Engineer: The site on this DUF968 domain-containing protein mixes leucines and charged side chains on helices with a loop of glycine, proline, histidine and alanine. How does a nanobody cover the greasy parts while satisfying the polar groups beside them?

The target is: MTRAEMIHKGKLAELGCLACLRIHGPHAPGPVELHHYRGGGWGRGDFRTLVPLCPDHHRGPLGIHGLGTKGFDKHYPFTQRDLLDDALRLTA

The starting nanobody, numbered sequentially rather than by an antibody scheme, is: EVQLVESGGGLVQAGGSLRLFCAASGFPVSSAIMAWLRQAPGKRREWVALITTAGGTLYADSVKDRFTISRDNAKNTVSLQMNSLKPEDTAIYFCARRDSGGDFLWGQGTQVTVSS

Co-folded model of the target and the binder:
Amino acid sequence: MTRAEMIHKGKLAELGCLACLRIHGPHAPGPVELHHYRGGGWGRGDFRTLVPLCPDHHRGPLGIHGLGTKGFDKHYPFTQRDLLDDALRLTA
Amino acid sequence: EVQLVESGGGLVQAGGSLRLFCAASGFPVSSAIMAWLRQAPGKRREWVALITTAGGTLYADSVKDRFTISRDNAKNTVSLQMNSLKPEDTAIYFCARRDSGGDFLWGQGTQVTVSS
Repeated sequence: MTRAEMIHKGKLAELGCLACLRIHGPHAPGPVELHHYRGGGWGRGDFRTLVPLCPDHHRGPLGIHGLGTKGFDKHYPFTQRDLLDDALRLTA
Repeated sequence: EVQLVESGGGLVQAGGSLRLFCAASGFPVSSAIMAWLRQAPGKRREWVALITTAGGTLYADSVKDRFTISRDNAKNTVSLQMNSLKPEDTAIYFCARRDSGGDFLWGQGTQVTVSS
């Protein structure tokens, strides 16, 4: 893991779950899982596609895995792409 | 000692503008995630805007495109420019710092009242 990747992942962990951040605002971050956004022509395994999500929003029944990609974007007032854009803007 | 002091609140007509200021002491505002939150009477405190150490910003949907958070590192202040104000923006506005351990420091708040 490169120095740049390590620094980026650290910044993402400090942000906490980006779905929670949009819903609840700044709060004490809990554990996050790093989800690779799959779209927009990004390279495989590129750490700049990572979106930090709590287990509930990543793997839970109302998370990406539970709702599926299209279901997640339909269920929330924001999309996975919105969260990726947030991740990139908030850590730049 | 770490402190946050909000100012700039007041009474304004709907459609008007106000600028809030948050003066920080005891730490550089660039070293932490800084935020504005608000609490209307009888309602839960809700987040409004944040600015990260990198300078990235995020806004609640209800204020997006009307409010702008900014940071002045030389003056050690954070500000909130509020345009196109609506009666539902009436609240006490709080400046907050979130440190790296996830702890929050709050200011005393400043009242904003938007009349119709």

Analyst: The structures and the effect of every swap are computed, not measured. At the start, the binder's framework Trp47 lies against target Arg22 and His24 through Pro26. CDR2 meets target Leu21, Arg22 and Arg89 through Thr91, while CDR3 reaches target Glu14, Leu15 and the loop from Pro26 to Pro29.

Engineer: Does T52S, in the binder's CDR2, weaken or strengthen binding?

Analyst: It strengthens predicted binding, and this mutant becomes the running best. Like threonine, serine rests against target Leu90 and hydrogen-bonds to its backbone. The contacts don't explain the gain, though shedding a methyl group may ease the fit.

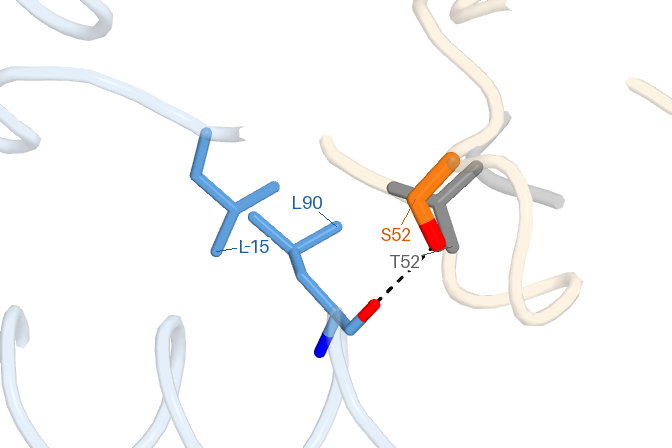
T52S, with the old side chain in gray, the new one in orange, and target Leu15 and Leu90 in blue. Dashes in these pictures mark polar contacts in a single prediction; only those that persist from model to model count as bonds in the text.

Engineer: Up, down or flat: where does binding go with S52D and G56S, both in CDR2?

Analyst: Sharply down, in the prediction, with no reliable bound structure. Binder Gly56 only grazes target Arg89 and Leu90. Aspartate normally cannot donate a hydrogen bond as Ser52 can, but either swap could be responsible.

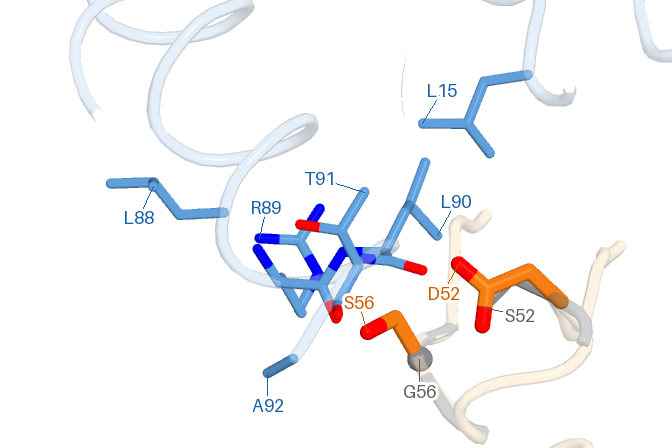
S52D and G56S laid onto the earlier design's pose, near target Leu15 and Leu88 through Ala92.

Engineer: Is binding stronger or weaker with S52A alone?

Analyst: Weaker, as modelled. Alanine still touches target Leu90 but loses the hydrogen bond, and binder Leu58 loses contact with target Arg22. That suggests the hydroxyl matters as well as small size, and Ser52 stays.

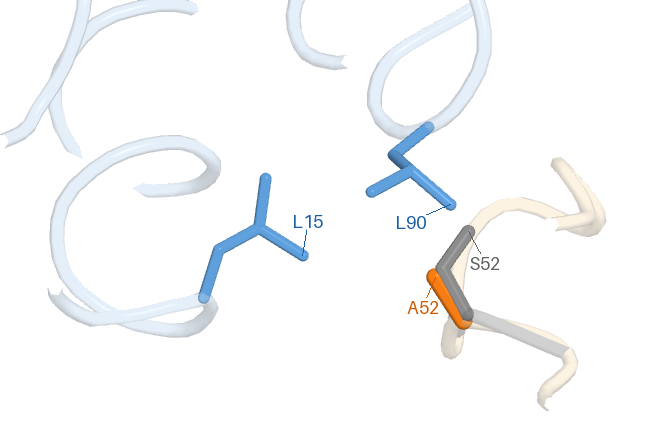
S52A beside target Leu15 and Leu90.

Engineer: Is complex formation favoured or disfavoured by I33L in CDR1 with S100R in CDR3?

Analyst: It is predicted to be favoured, and both swaps join the running best. Binder Ser100 hardly reaches target Glu14, whereas the long, positive arginine lies against it and forms a salt bridge. Binder position 33 shifts its faint contact from target Glu14 and Leu15 to Pro26. The charge pair is a plausible contributor, but neither swap is tested alone.

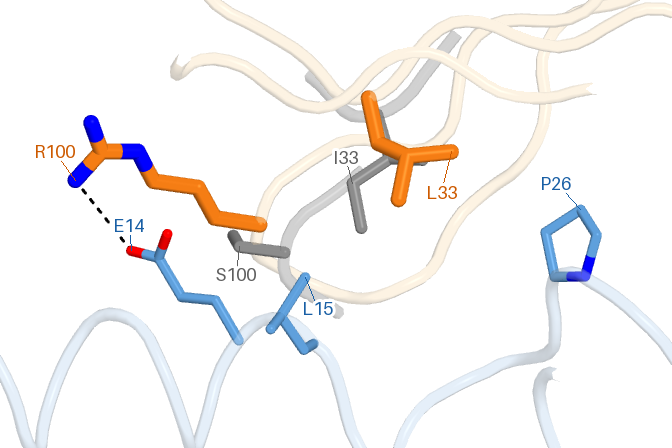
S100R and I33L with target Glu14, Leu15 and Pro26.

Engineer: Does the R98L mutant, changed in CDR3, bind more tightly than the running best?

Analyst: No, predicted binding is far weaker. Binder Arg98 hydrogen-bonds to the backbone of target Glu14, Leu15 and His27, linking a helix to the loop, and touches Pro29. Leucine's side chain can make no such bonds, which probably explains why no convincing complex emerges.

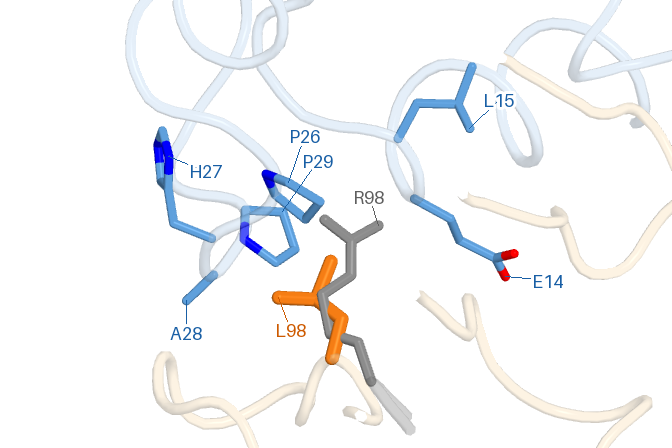
R98L among target Glu14, Leu15 and Pro26 through Pro29.

Engineer: Do L58G in CDR2 and G102D in CDR3 weaken or strengthen binding?

Analyst: They greatly weaken computed binding and leave the binder's placement uncertain. Glycine removes the side chain that covers target Leu21 and Arg22, while aspartate adds charge where binder Gly102 skims the nonpolar target residues Ala28 and Pro29. Either could be costly.

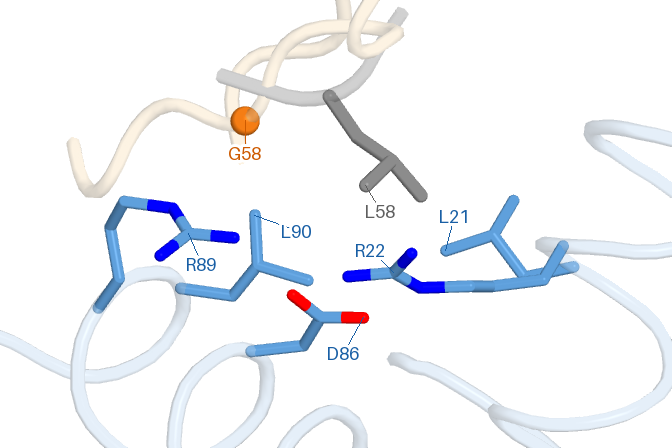
L58G with target Leu21, Arg22, Asp86, Arg89 and Leu90.

Engineer: Up, down or flat for G102W alone?

Analyst: Far down, by prediction. Tryptophan turns a glancing contact into packing against target Ala28, but binder Arg98 loses its hydrogen bond to the backbone of target His27. The bulky ring may disturb how CDR3 sits on the loop.

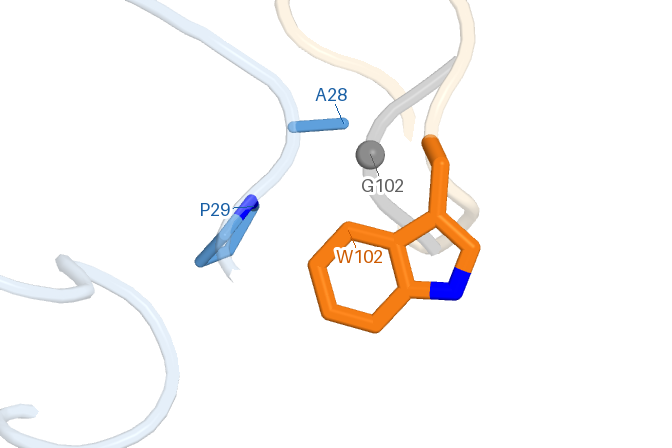
G102W beside target Ala28 and Pro29.

Engineer: Stronger or weaker with L33V and R100H?

Analyst: Much weaker in the model, with no dependable pose. Histidine is shorter than arginine and mostly neutral, so it is unlikely to keep the salt bridge to target Glu14. Binder Leu33 only brushes target Pro26, but a cost from valine cannot be excluded.

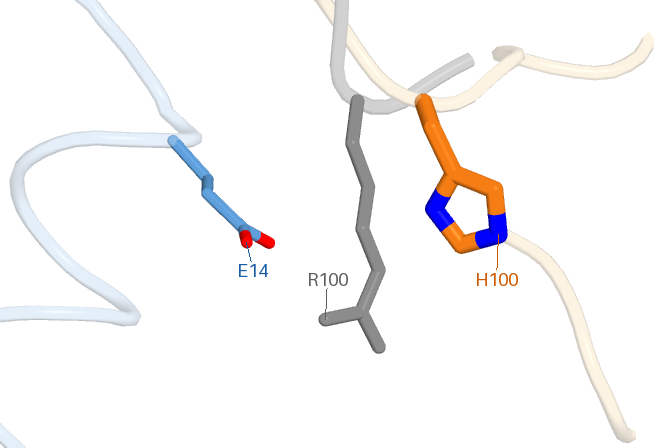
R100H beside target Glu14.

Engineer: Do G56I and G102R favour or disfavour the complex?

Analyst: They are expected to disfavour it heavily, and no clear docking emerges. Both replace binder glycines at the edge of contact, one near target Arg89 and Leu90, the other near target Ala28 and Pro29. Large side chains may crowd those spots or strain the binder's loops.

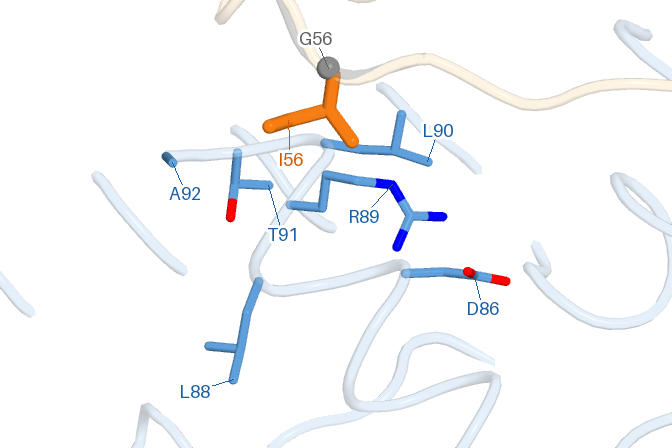
G56I laid onto the earlier design's pose, near target Asp86 and Leu88 through Ala92.

Engineer: Does F104Y, in CDR3, give tighter binding than the running best?

Analyst: No, modelled binding is far weaker. Tyrosine keeps phenylalanine's packing against target Pro26 and His27 and adds hydrogen bonds to the backbone of both and of Ala28. Across the interface, however, binder Thr57 loses its backbone hydrogen bond to target Arg89. Accommodating the hydroxyl may shift the binder at CDR2's expense.

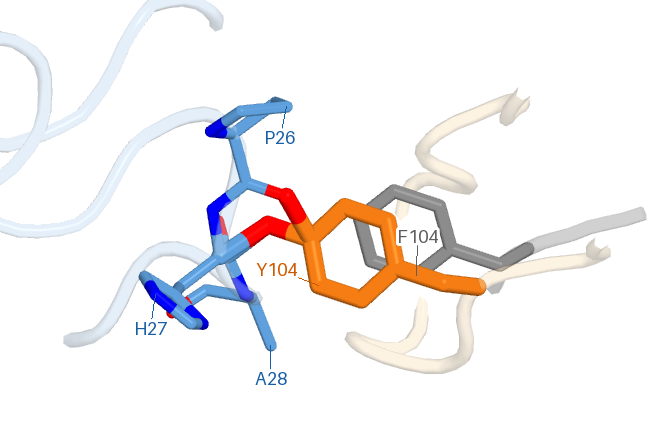
F104Y with target Pro26, His27 and Ala28.

Engineer: Does S52R with R100K weaken or strengthen binding?

Analyst: It weakens predicted binding severely, leaving no trustworthy arrangement. Arginine is probably too large for serine's place against target Leu90. Lysine keeps the positive charge that pairs with target Glu14 but changes its reach and geometry, so both swaps may contribute.

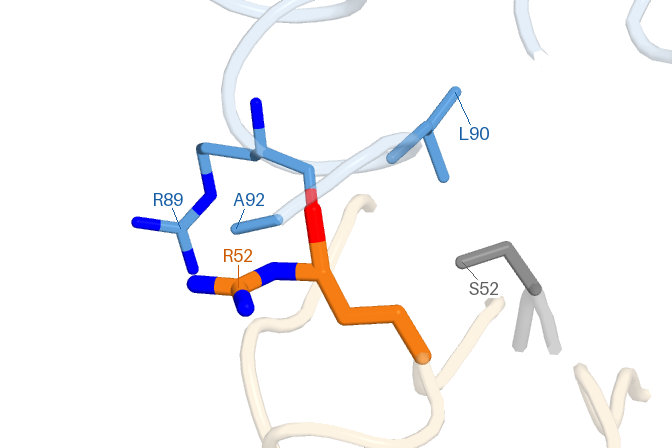
S52R near target Arg89, Leu90 and Ala92.

Engineer: Up, down or flat with D103E and F104L in CDR3?

Analyst: Up, as computed, and both swaps enter the running best. Binder position 103 has no consistent target contact before or after. Leu104 keeps target Pro26 but gives up His27, and binder Arg98 also loses its bond to His27. In return, binder Ala35 and Arg98 now press against target Pro26, and binder Trp47 hydrogen-bonds to the backbone of target Arg22. The smaller leucine may let the binder settle around the proline, though its effect cannot be separated from glutamate's.

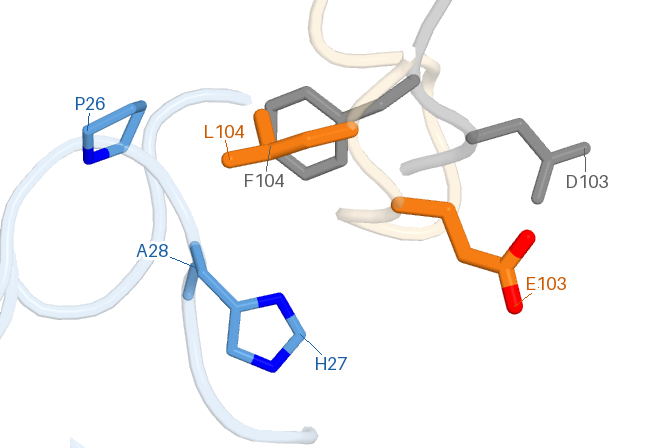
F104L and D103E with target Pro26, His27 and Ala28.

Engineer: Is the L33Y and G56L mutant a stronger or weaker binder?

Analyst: Far weaker, by prediction, and its position on the target is unresolved. Both swaps add bulk where contact is marginal, binder position 33 by target Pro26 and position 56 by target Arg89 and Leu90. Light contact need not mean spare room.

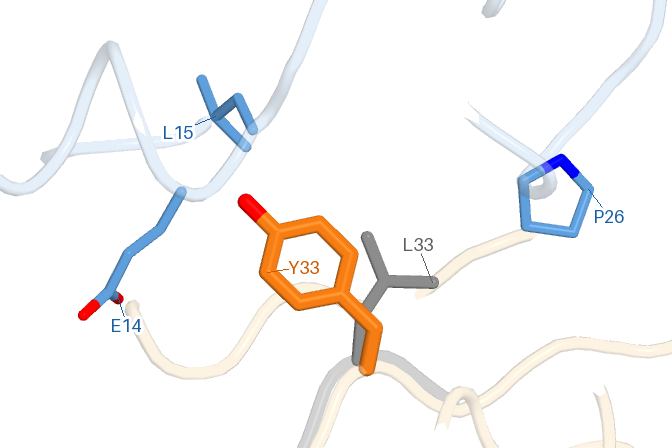
L33Y laid onto the earlier design's pose, near target Glu14, Leu15 and Pro26.

Engineer: Is the complex favoured or disfavoured by L50H in CDR2 with R100P?

Analyst: Strongly disfavoured in the model, with no settled pose. Histidine brings polarity to the greasy contact between binder Leu50 and target Leu21. Proline cannot form the salt bridge to target Glu14, and it constrains the CDR3 backbone. Either might account for the drop.

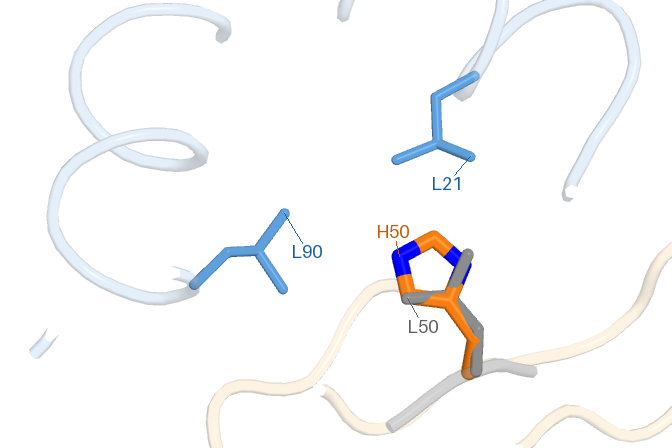
L50H beside target Leu21 and Leu90.

Engineer: Does T57I in CDR2 with R98L bind more tightly than the running best?

Analyst: No, expected binding is much weaker, without a credible complex. In the running best, binder Arg98 hydrogen-bonds to the backbone of target Glu14, Leu15 and Pro26, and the earlier R98L mutant suggests that losing it is enough. Binder Thr57 bonds to target Arg89 through its own backbone, so isoleucine's effect is unclear.

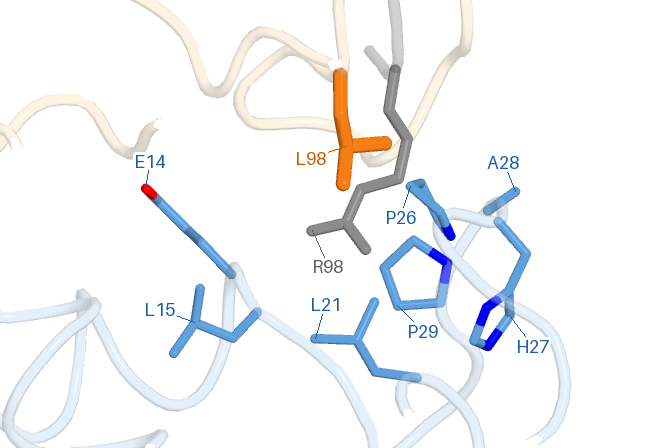
R98L with target Glu14, Leu15, Leu21 and Pro26 through Pro29.

Engineer: Does S52K alone weaken or strengthen binding?

Analyst: It weakens predicted binding drastically, and the binder finds no definite placement. A long, charged side chain apparently cannot fit where serine's short hydroxyl meets the backbone of target Leu90.

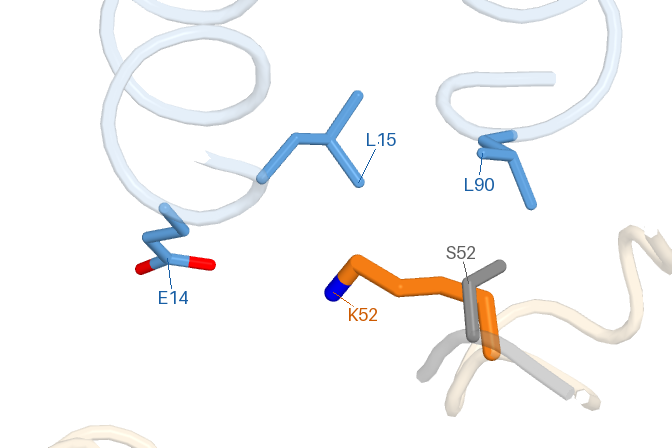
S52K near target Glu14, Leu15 and Leu90.

Engineer: Up, down or flat with S52T and L104Y?

Analyst: Far down, as modelled. Threonine keeps both contacts with target Leu90, and tyrosine again bonds to the backbone of target Pro26 through Ala28. Binder Arg98 gains a bond to target His27 and contact with Pro29, but loses its bond to Leu15 and its packing against Pro26. Both incoming residues fare worse in earlier single comparisons, so both may contribute.

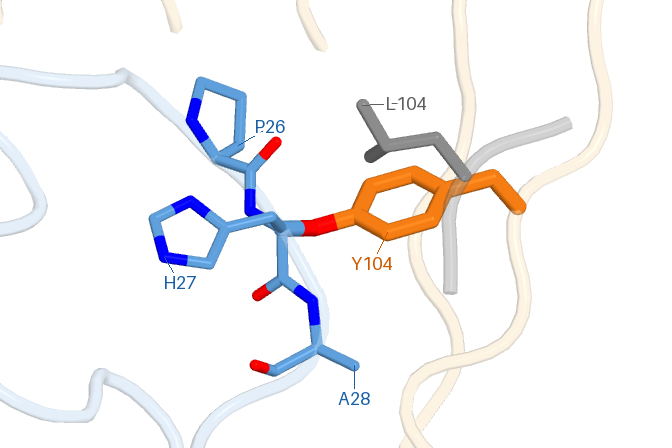
L104Y with target Pro26, His27 and Ala28.

Engineer: Which design comes out best overall?

Analyst: The one carrying I33L, T52S, S100R, D103E and F104L. Its predicted binding is far better than the start's, and its interface is modelled with confidence.

Its sequence is: EVQLVESGGGLVQAGGSLRLFCAASGFPVSSALMAWLRQAPGKRREWVALISTAGGTLYADSVKDRFTISRDNAKNTVSLQMNSLKPEDTAIYFCARRDRGGELLWGQGTQVTVSS

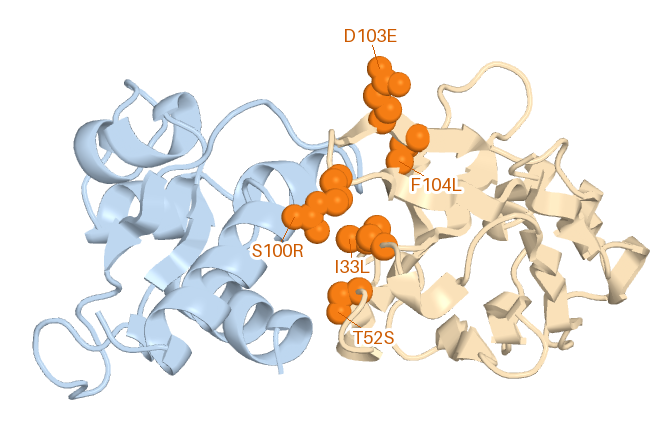
The whole final complex, with the target in pale blue, the binder in pale orange, and side chains that differ from the start as orange spheres.

Engineer: What does this target want from a binder?

Analyst: The predictions favour hydrogen bonds to its backbone, surrounded by close nonpolar packing. On the binder, that means Arg98 linking target Glu14, Leu15 and Pro26, a small hydroxyl at position 52 for target Leu90, and Thr57's backbone meeting target Arg89. Binder Leu50 and Leu58 cover target Leu21, while binder Ala35, Trp47 and Leu104 surround target Pro26. Binder Arg100 pairs with target Glu14, although its benefit, like Leu104's, appears only alongside a second swap.

They disfavour leucine at binder position 98, a long charged side chain or a missing hydroxyl at 52, and tryptophan at 102. Paired swaps also suggest keeping Gly56 and Gly102. Tyrosine at 104 fares poorly despite its extra hydrogen bonds, so a new contact needs weighing against what the rest of the interface loses.